# Substitutions in a minibinder for ribosomal protein bS6

The target was small ribosomal subunit protein bS6 from a Nitrospinota bacterium.

Target sequence: MPKYECVYIVEPEKTEDQVVQITNDLKAFVEKEGGTVEHIEQWGKKKNAYTIGKSRYGYYTLMHYTVTGPTVAKIERNLNLNESVLKFITVNHNPQTLLRPSSEVPSTYGNKEGGGGRY

Starting binder: GKRKYGYAYQIEAFLKSEDPENDLTIVDIERNYTLKEMKEDAKEALEYMKELAEEELEEYGYESLKIRVEEFEYVDLN

The two are predicted to dock like this:
Amino acid sequence: MPKYECVYIVEPEKTEDQVVQITNDLKAFVEKEGGTVEHIEQWGKKKNAYTIGKSRYGYYTLMHYTVTGPTVAKIERNLNLNESVLKFITVNHNPQTLLRPSSEVPSTYGNKEGGGGRY
Amino acid sequence: GKRKYGYAYQIEAFLKSEDPENDLTIVDIERNYTLKEMKEDAKEALEYMKELAEEELEEYGYESLKIRVEEFEYVDLN
Repeated sequence: MPKYECVYIVEPEKTEDQVVQITNDLKAFVEKEGGTVEHIEQWGKKKNAYTIGKSRYGYYTLMHYTVTGPTVAKIERNLNLNESVLKFITVNHNPQTLLRPSSEVPSTYGNKEGGGGRY
Repeated sequence: GKRKYGYAYQIEAFLKSEDPENDLTIVDIERNYTLKEMKEDAKEALEYMKELAEEELEEYGYESLKIRVEEFEYVDLN
């Protein structure tokens, strides 16, 4: 059964307790559809690189789950219908593809300290 | 069938402060239909992130800035 990684963003007006509840509800939905939630990371409140709707910030959550392909569509529909969810991305779990880096990508900002981060 | 998103990128700028409570992370995530679109969009997004992060660094005087880029590829499930 395929594995997936999903990052979703909850509006900043929610409390941390409400964010956890949204995560628990999604987990329950995945399990109700016959899937397994294998890993959850609450990344907390982050600034969006661009405004999503009216939001400059959002609560970012990573979830790994194992479901059938058709079930992914149901999960994404569930997220689309949730007005508290600003955005989400789901990708196949691939041992050679990660939502998080296995190593840092070199950049002109990688070692910059204090003031003027020119590249 | 209809092609689905097969690629994605995530760009994070980590701005560290003397007080960890004032640390800031700026995030850009996006999904793309093709590898070419993903590579081109991620390149543009990285340049925009550099501008945003540099502005934050200068305005608020963070101690350091680090930018991380992740690119994701996978085979269409259908």

Every structure and binding effect described here was computed, and none was measured.

## 1. Val75 to Asn

We begin in a loop near the binder's C-terminus, where changing Val75 to Asn ranked better in the prediction. Valine's backbone had hydrogen-bonded to target Asn92, which asparagine only grazed. The pose shifted and some contacts elsewhere disappeared, so the interface offered no clear explanation. This candidate became the current lead.

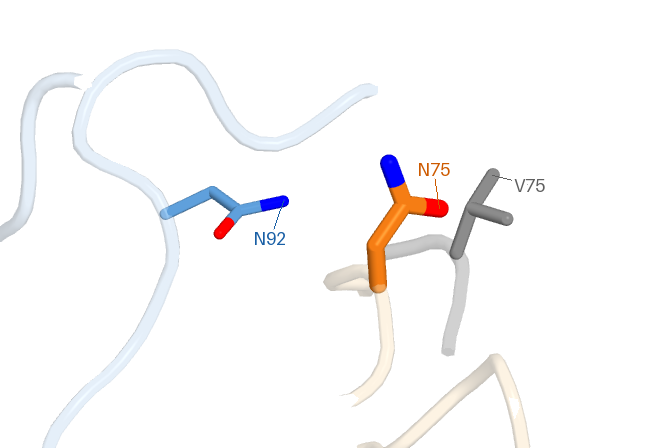
Val75 to Asn near target Asn92, with the old binder laid onto the new pose, the old side chain gray, the new one orange and target residues blue. The close-ups each come from a single predicted structure, whose polar contacts are dashed; a bond that most other predictions lack is treated as absent in the text.

## 2. Lys66 to Asn

On the binder's third strand, Lys66 to Asn ranked about level with the current lead and was not kept. Lysine had rested against target Glu104, while the shorter asparagine found no lasting partner. As the pose moved, binder Arg31 settled against target Ile89, perhaps offsetting the loss.

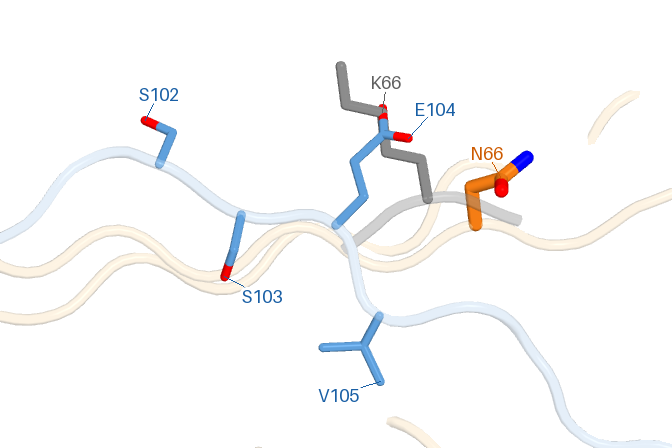
Lys66 to Asn, beside target Ser102 through Val105.

## 3. Asp28 to Gly

Moving to the binder's second strand, Asp28 to Gly came out far behind in the prediction. Aspartate had lain against the target's loop residues Ala49 and Tyr50, but glycine scarcely reached Ala49, and the pose changed. Removing the side chain probably cost both packing and rigidity, since glycine tends to loosen a strand.

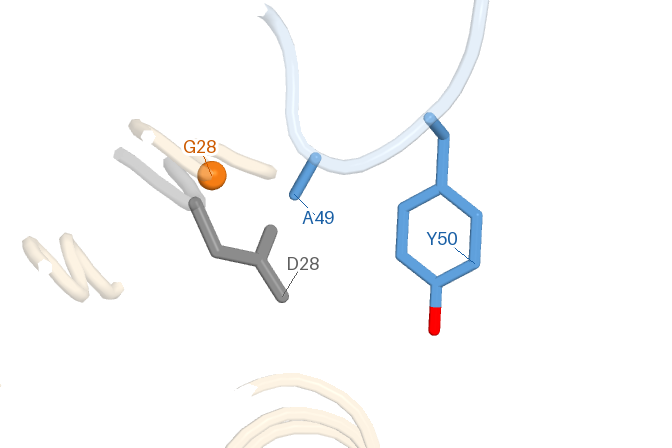
Asp28 to Gly, with target Ala49 and Tyr50.

## 4. Tyr48 to Lys

Replacing Tyr48 with Lys, in the binder's helix, left the ranking essentially unchanged, and the current lead stayed. Tyrosine had only brushed target Ala49, and lysine held no steady contact. The ring apparently contributed little in this pose.

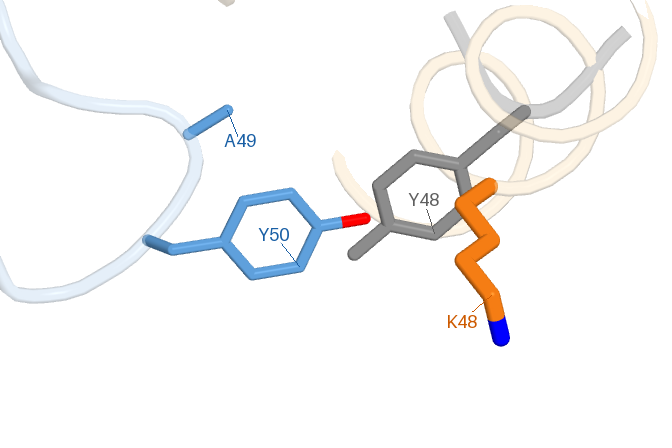
Tyr48 to Lys, near target Ala49 and Tyr50.

## 5. Ile26 to Ser and Tyr74 to His

This candidate paired Ile26 to Ser, on the binder's second strand, with Tyr74 to His, on its third, and ranked far worse. Isoleucine had packed against target Lys47 and Ala49, and tyrosine against target Val91 and Asn92. Afterward, the binder could not be placed reliably. Both substitutions reduced the nonpolar surface available for packing, but this pair alone could not tell us which mattered.

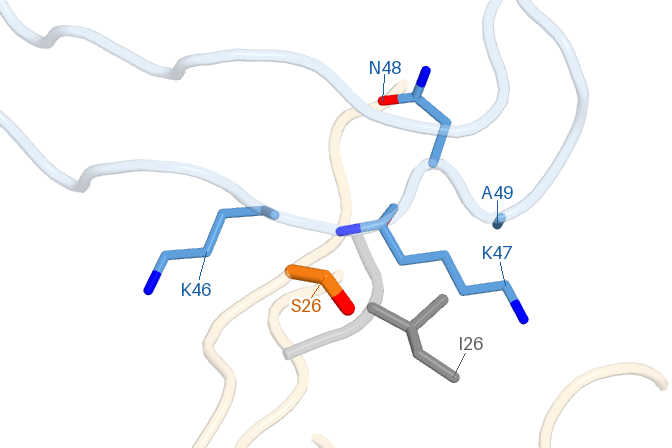
Ile26 to Ser, with the variant laid onto the earlier design's pose beside target Lys46 through Ala49.

## 6. Glu30 to Leu

Glu30 to Leu, on the binder's second strand, fell far behind the current lead in the prediction. Glutamate had formed a hydrogen bond with target Tyr50 and a salt bridge with target Lys87. Leucine could make neither, and merely skimmed target Lys87 and Ile89. New contacts elsewhere did not compensate, suggesting that this spot needed a side chain able to answer the lysine's charge.

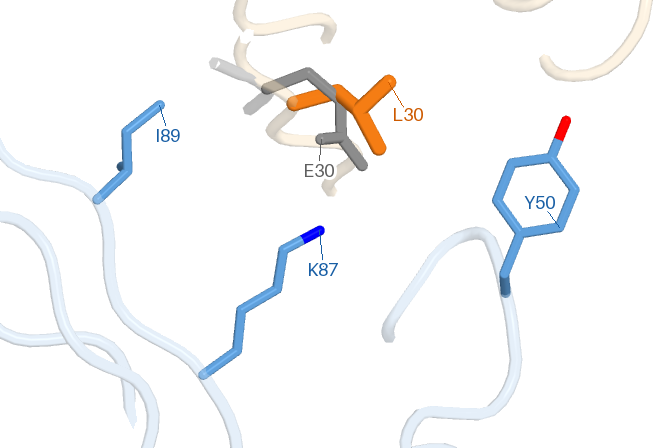
Glu30 to Leu, with target Tyr50, Lys87 and Ile89.

## 7. Glu59 to Asn

Back in the binder's helix, Glu59 to Asn made no real difference to the ranking and was dropped. Neither side chain kept a stable hold on the target, so removing the charge presumably disturbed little.

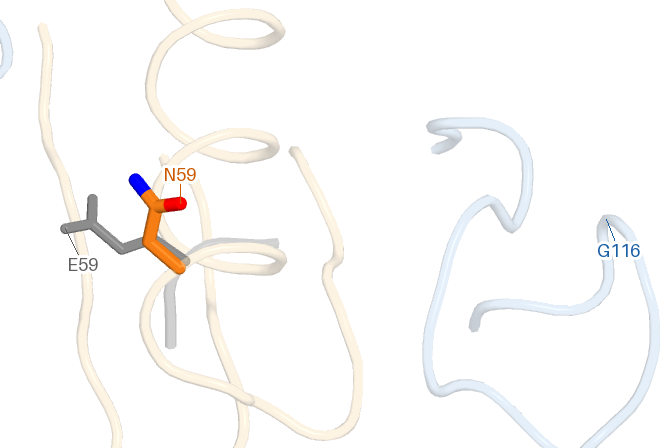
Glu59 to Asn, near target Gly116.

## 8. Lys66 to Ile and Val69 to Tyr

Two substitutions on the binder's third strand, Lys66 to Ile and Val69 to Tyr, together ranked about the same as the current lead, which remained. In a shifted pose, position 66 exchanged target Glu104 for Tyr109, a reasonable partner for a hydrophobic side chain. Position 69 lost its faint contact with target Arg100 and Pro101. Gains and losses may simply have balanced.

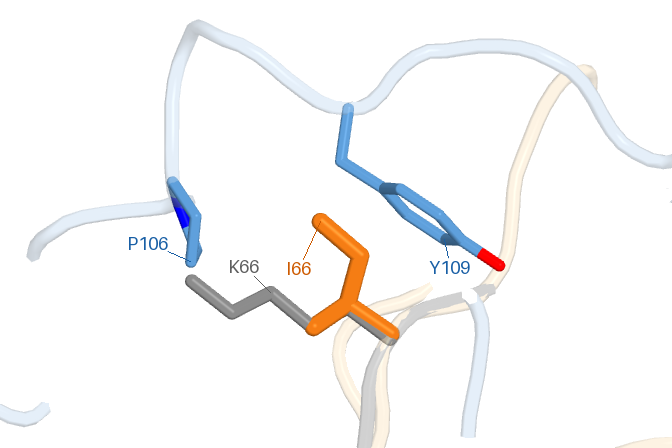
Lys66 to Ile near target Pro106 and Tyr109, with the old binder laid onto the new pose.

## 9. Ile29 to Met

With Ile29 to Met, on the binder's second strand, the candidate came out ahead in the prediction. Isoleucine had packed against target Val7 and Ile89, its backbone hydrogen-bonded to target Lys87. Methionine kept all of this and also reached target Ile9 and Tyr60. Its longer, flexible chain likely filled this hydrophobic patch more completely.

The pose also adjusted, bringing binder Glu71 against target Arg100 and adding a backbone hydrogen bond between binder Glu73 and target Asn92. Carrying Met29 and Asn75, this became the current lead.

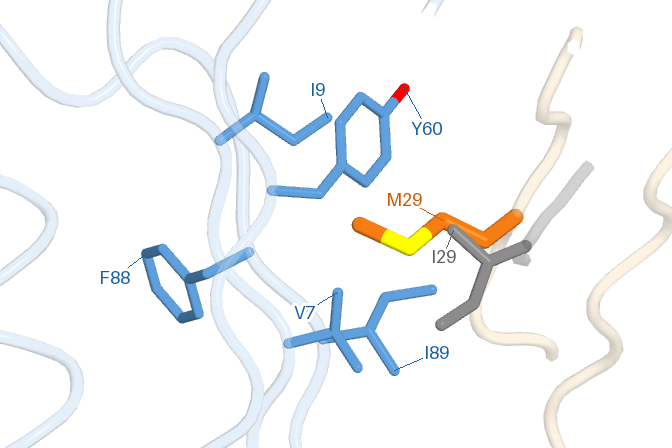
Ile29 to Met, among target Val7, Ile9, Tyr60, Phe88 and Ile89.

## 10. Arg68 to His

Arg68 to His, on the binder's third strand, ranked worse. Arginine had lightly touched target Ser102, Ser103 and Glu104, whereas histidine made no persistent contact. The pose moved, separating binder Lys66 from target Glu104 and binder Glu71 from target Arg100. The long, positive side chain may have helped align the strand near the acidic Glu104.

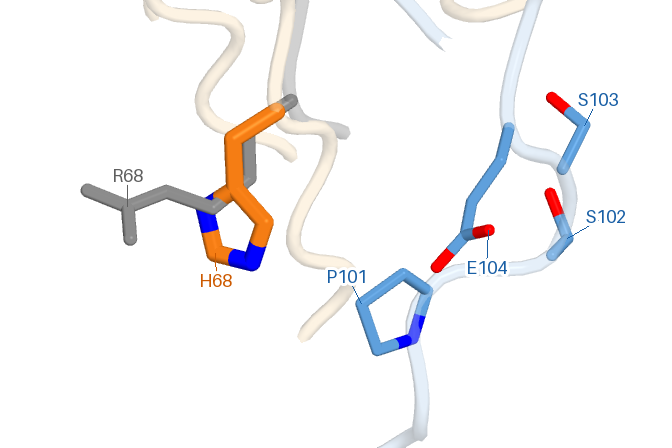
Arg68 to His, alongside target Pro101 through Glu104.

## 11. Tyr48 to His and Tyr74 to Arg

Combining Tyr48 to His in the binder's helix with Tyr74 to Arg on its third strand produced a near tie in the prediction, and neither was retained. Histidine traded a glancing contact with target Ala49 for packing against target Tyr50. Arginine preserved tyrosine's contacts with target Thr90 and Val91, plausibly through its long carbon stem, and added a salt bridge to target Glu76. Notice that these attractive new contacts brought no net gain.

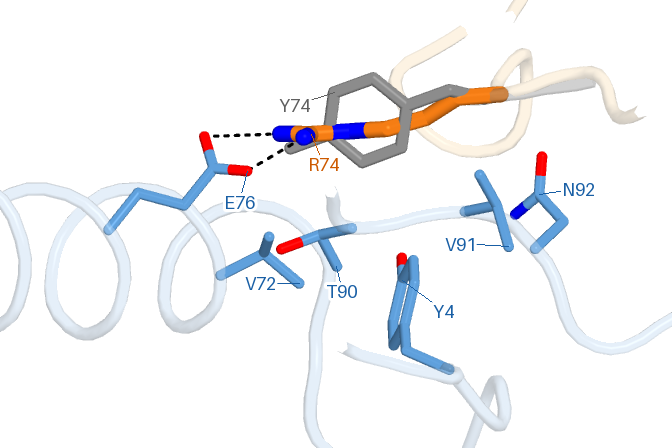
Tyr74 to Arg, with target Glu76, Thr90, Val91 and Asn92.

## 12. Glu71 to Lys

Reversing a charge on the binder's third strand, Glu71 to Lys came out behind in the prediction. Glutamate had leaned on target Leu99 and Arg100, forming a salt bridge with the arginine. In the altered pose, lysine made only slight contact with target Thr97. Losing that foothold, perhaps compounded by repulsion from Arg100, was a plausible cause.

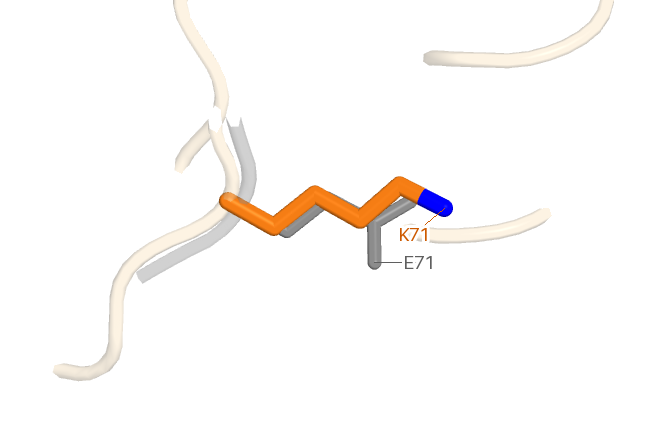
Binder Glu71 to Lys, with the old binder laid onto the new pose and no target residue close enough to draw.

## 13. Val27 to Thr

Val27 to Thr, on the binder's second strand, ranked far worse than the current lead. Valine had packed against target Lys46 and Tyr60 while its backbone hydrogen-bonded to the backbones of target Lys47 and Ala49. With threonine, no dependable pose emerged. These side chains have nearly the same shape, so the likely trouble was a hydroxyl placed where the target favored a methyl group.

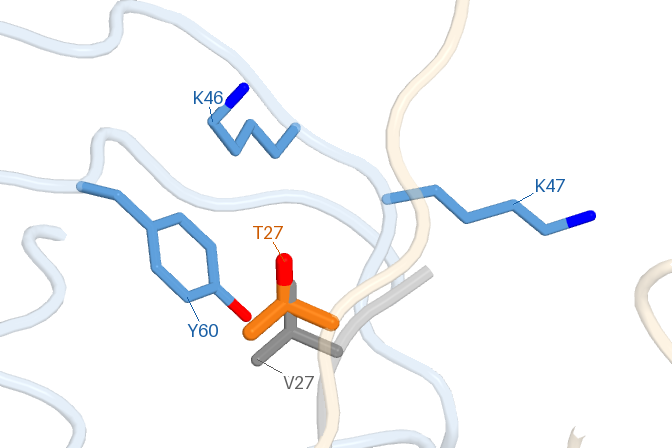
Val27 to Thr, with target Lys46, Lys47 and Tyr60.

## 14. Ile26 to Gln

Next door, the binder's Ile26 to Gln came out far behind in the prediction. Isoleucine had covered target Lys47 and Ala49, but with glutamine the binder's placement became uncertain. Taken with the earlier serine candidate, this suggested a need for a nonpolar side chain here. Isoleucine's branched shape, which favors strands, may also have counted.

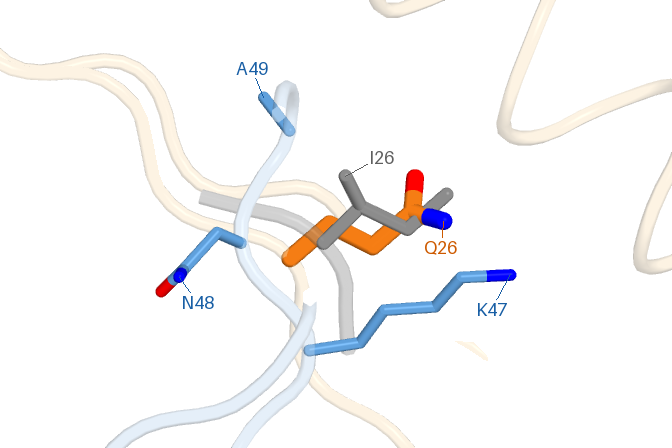
Ile26 to Gln, beside target Lys47, Asn48 and Ala49.

## 15. Leu57 to Ile

In the binder's helix, Leu57 to Ile ranked neither better nor worse and was set aside. Leucine had lacked a steady partner, while isoleucine met target Tyr109. Binder Met29 meanwhile lost touch with target Tyr60, so this conservative swap seemed only to redistribute the packing.

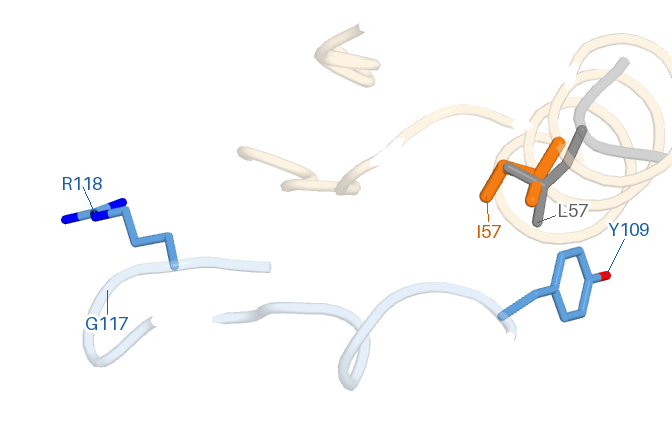
Leu57 to Ile, near target Tyr109, Gly117 and Arg118.

## 16. Leu77 to Tyr

In the binder's terminal loop, Leu77 to Tyr finished about even with the current lead, which stood. Leucine had just grazed target Gly69, and the larger ring found nowhere lasting to rest. The pose shifted and binder Lys66 left target Glu104, at little apparent cost.

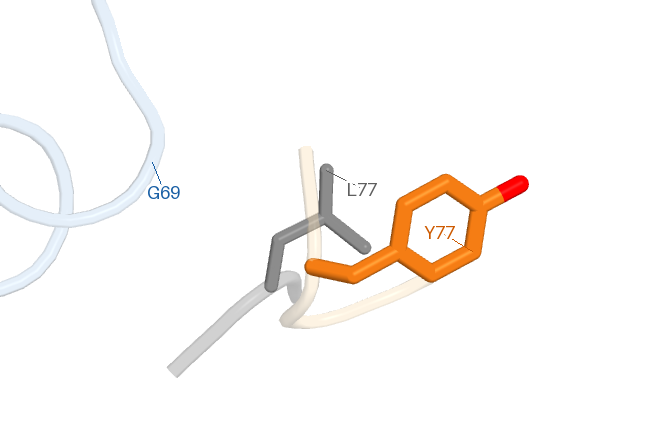
Leu77 to Tyr, near target Gly69.

## 17. Glu63 to Lys

Glu63 to Lys, on the binder's third strand, left the ranking about where it was and was not adopted. Neither residue consistently engaged the target. Elsewhere, binder Arg31 gained contact with target Ile89, while binder Glu71 lost its salt bridge to target Arg100. That bridge, it appeared, was not indispensable.

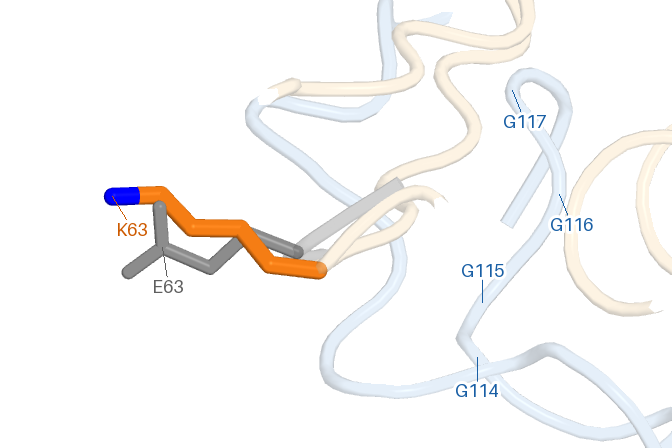
Glu63 to Lys, near target Gly114 through Gly117.

## 18. Glu71 to Ile

Returning to position 71 on that binder strand, Glu71 to Ile ranked worse. Glutamate's packing against target Leu99 and Arg100 vanished along with the salt bridge, and the pose moved. Isoleucine is uncharged, so repulsion could not explain both substitutions here. More likely, glutamate's reach and charge together suited this stretch, even if its bridge came and went.

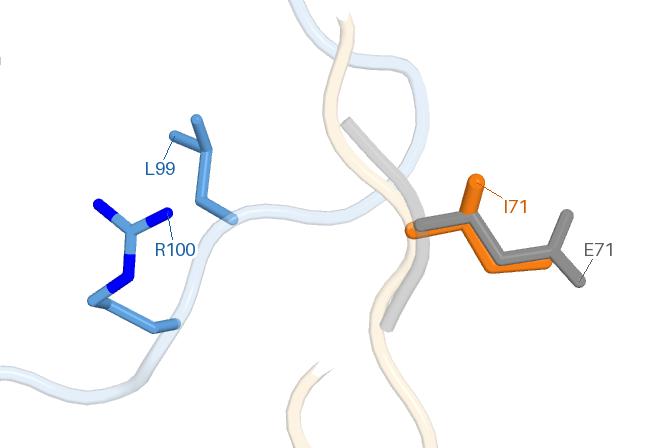
Glu71 to Ile, with target Leu99 and Arg100.

## 19. Val27 to Ile and Asp28 to Gln

Val27 to Ile and Asp28 to Gln, neighbors on the binder's second strand, together came out ahead in the prediction. Isoleucine kept valine's backbone hydrogen bonds and its packing against target Lys46 and Tyr60, and extended to target Trp43. Glutamine lay against target Ala49 and Tyr50, as aspartate had.

Nearby, binder Glu30 gained packing and a hydrogen bond with target Tyr50, and binder Tyr48 hydrogen-bonded to the backbone of target Ala49. Binder Met29 lost target Tyr60, and binder Glu71 lost target Arg100. Fuller hydrophobic packing and glutamine's greater preference for strands could each have helped, but neither substitution was tested alone. Both were kept in the current lead.

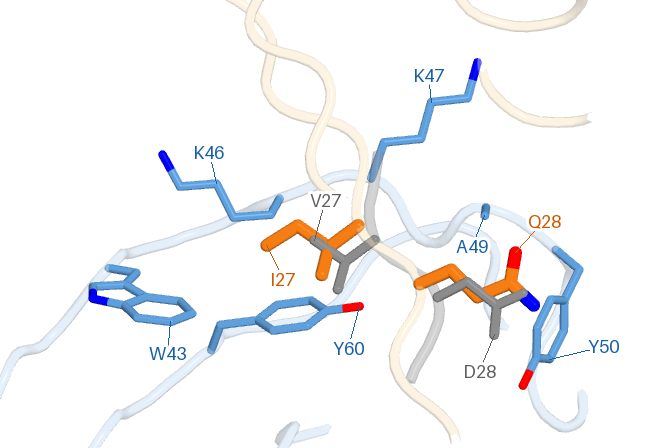
Val27 to Ile and Asp28 to Gln, with target Trp43, Lys46, Lys47, Ala49, Tyr50 and Tyr60.

## The resulting design

Candidate 19 was the best overall, carrying Val27 to Ile, Asp28 to Gln, Ile29 to Met and Val75 to Asn. It ranked far better than the starting binder, with a confidently predicted interface.

Final binder: GKRKYGYAYQIEAFLKSEDPENDLTIIQMERNYTLKEMKEDAKEALEYMKELAEEELEEYGYESLKIRVEEFEYNDLN

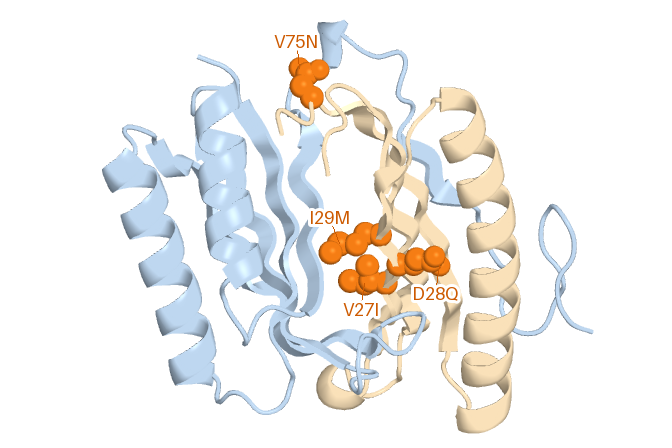
The final complex, with the target pale blue, the binder pale orange and the side chains that differ from the start as orange spheres.

## What this target wants from a binder

Above all, the predictions favored a binder strand, residues 25 to 31, paired through its backbone with target Lys47 and Ala49. They favored hydrophobic side chains at binder positions 26 and 27: isoleucine against target Lys47 and Ala49, then valine or isoleucine against target Lys46 and Tyr60. Position 28 suited aspartate or glutamine, either of which covered target Ala49 and Tyr50. Position 29 did best with methionine, reaching target Val7, Ile9, Phe88 and Ile89. Charged residues completed the strand, with binder Glu30 meeting target Lys87 and Tyr50, and binder Arg31 meeting target Glu76.

The binder's third strand supplied another anchor in the final model, with backbone hydrogen bonds from Ile67, Val69 and Glu73 to target Val105, Ser103 and Asn92, respectively. Binder Phe72 and Tyr74 both packed against target Val91. The predictions also preferred binder Arg68, Glu71 and Asn75, for less certain reasons, while tolerating the substitutions tried at binder positions 48, 57, 59, 63, 66 and 77.

What they disfavored most was a polar side chain at binder position 26 or 27, glycine at 28, or a hydrophobic leucine in place of the glutamate at 30.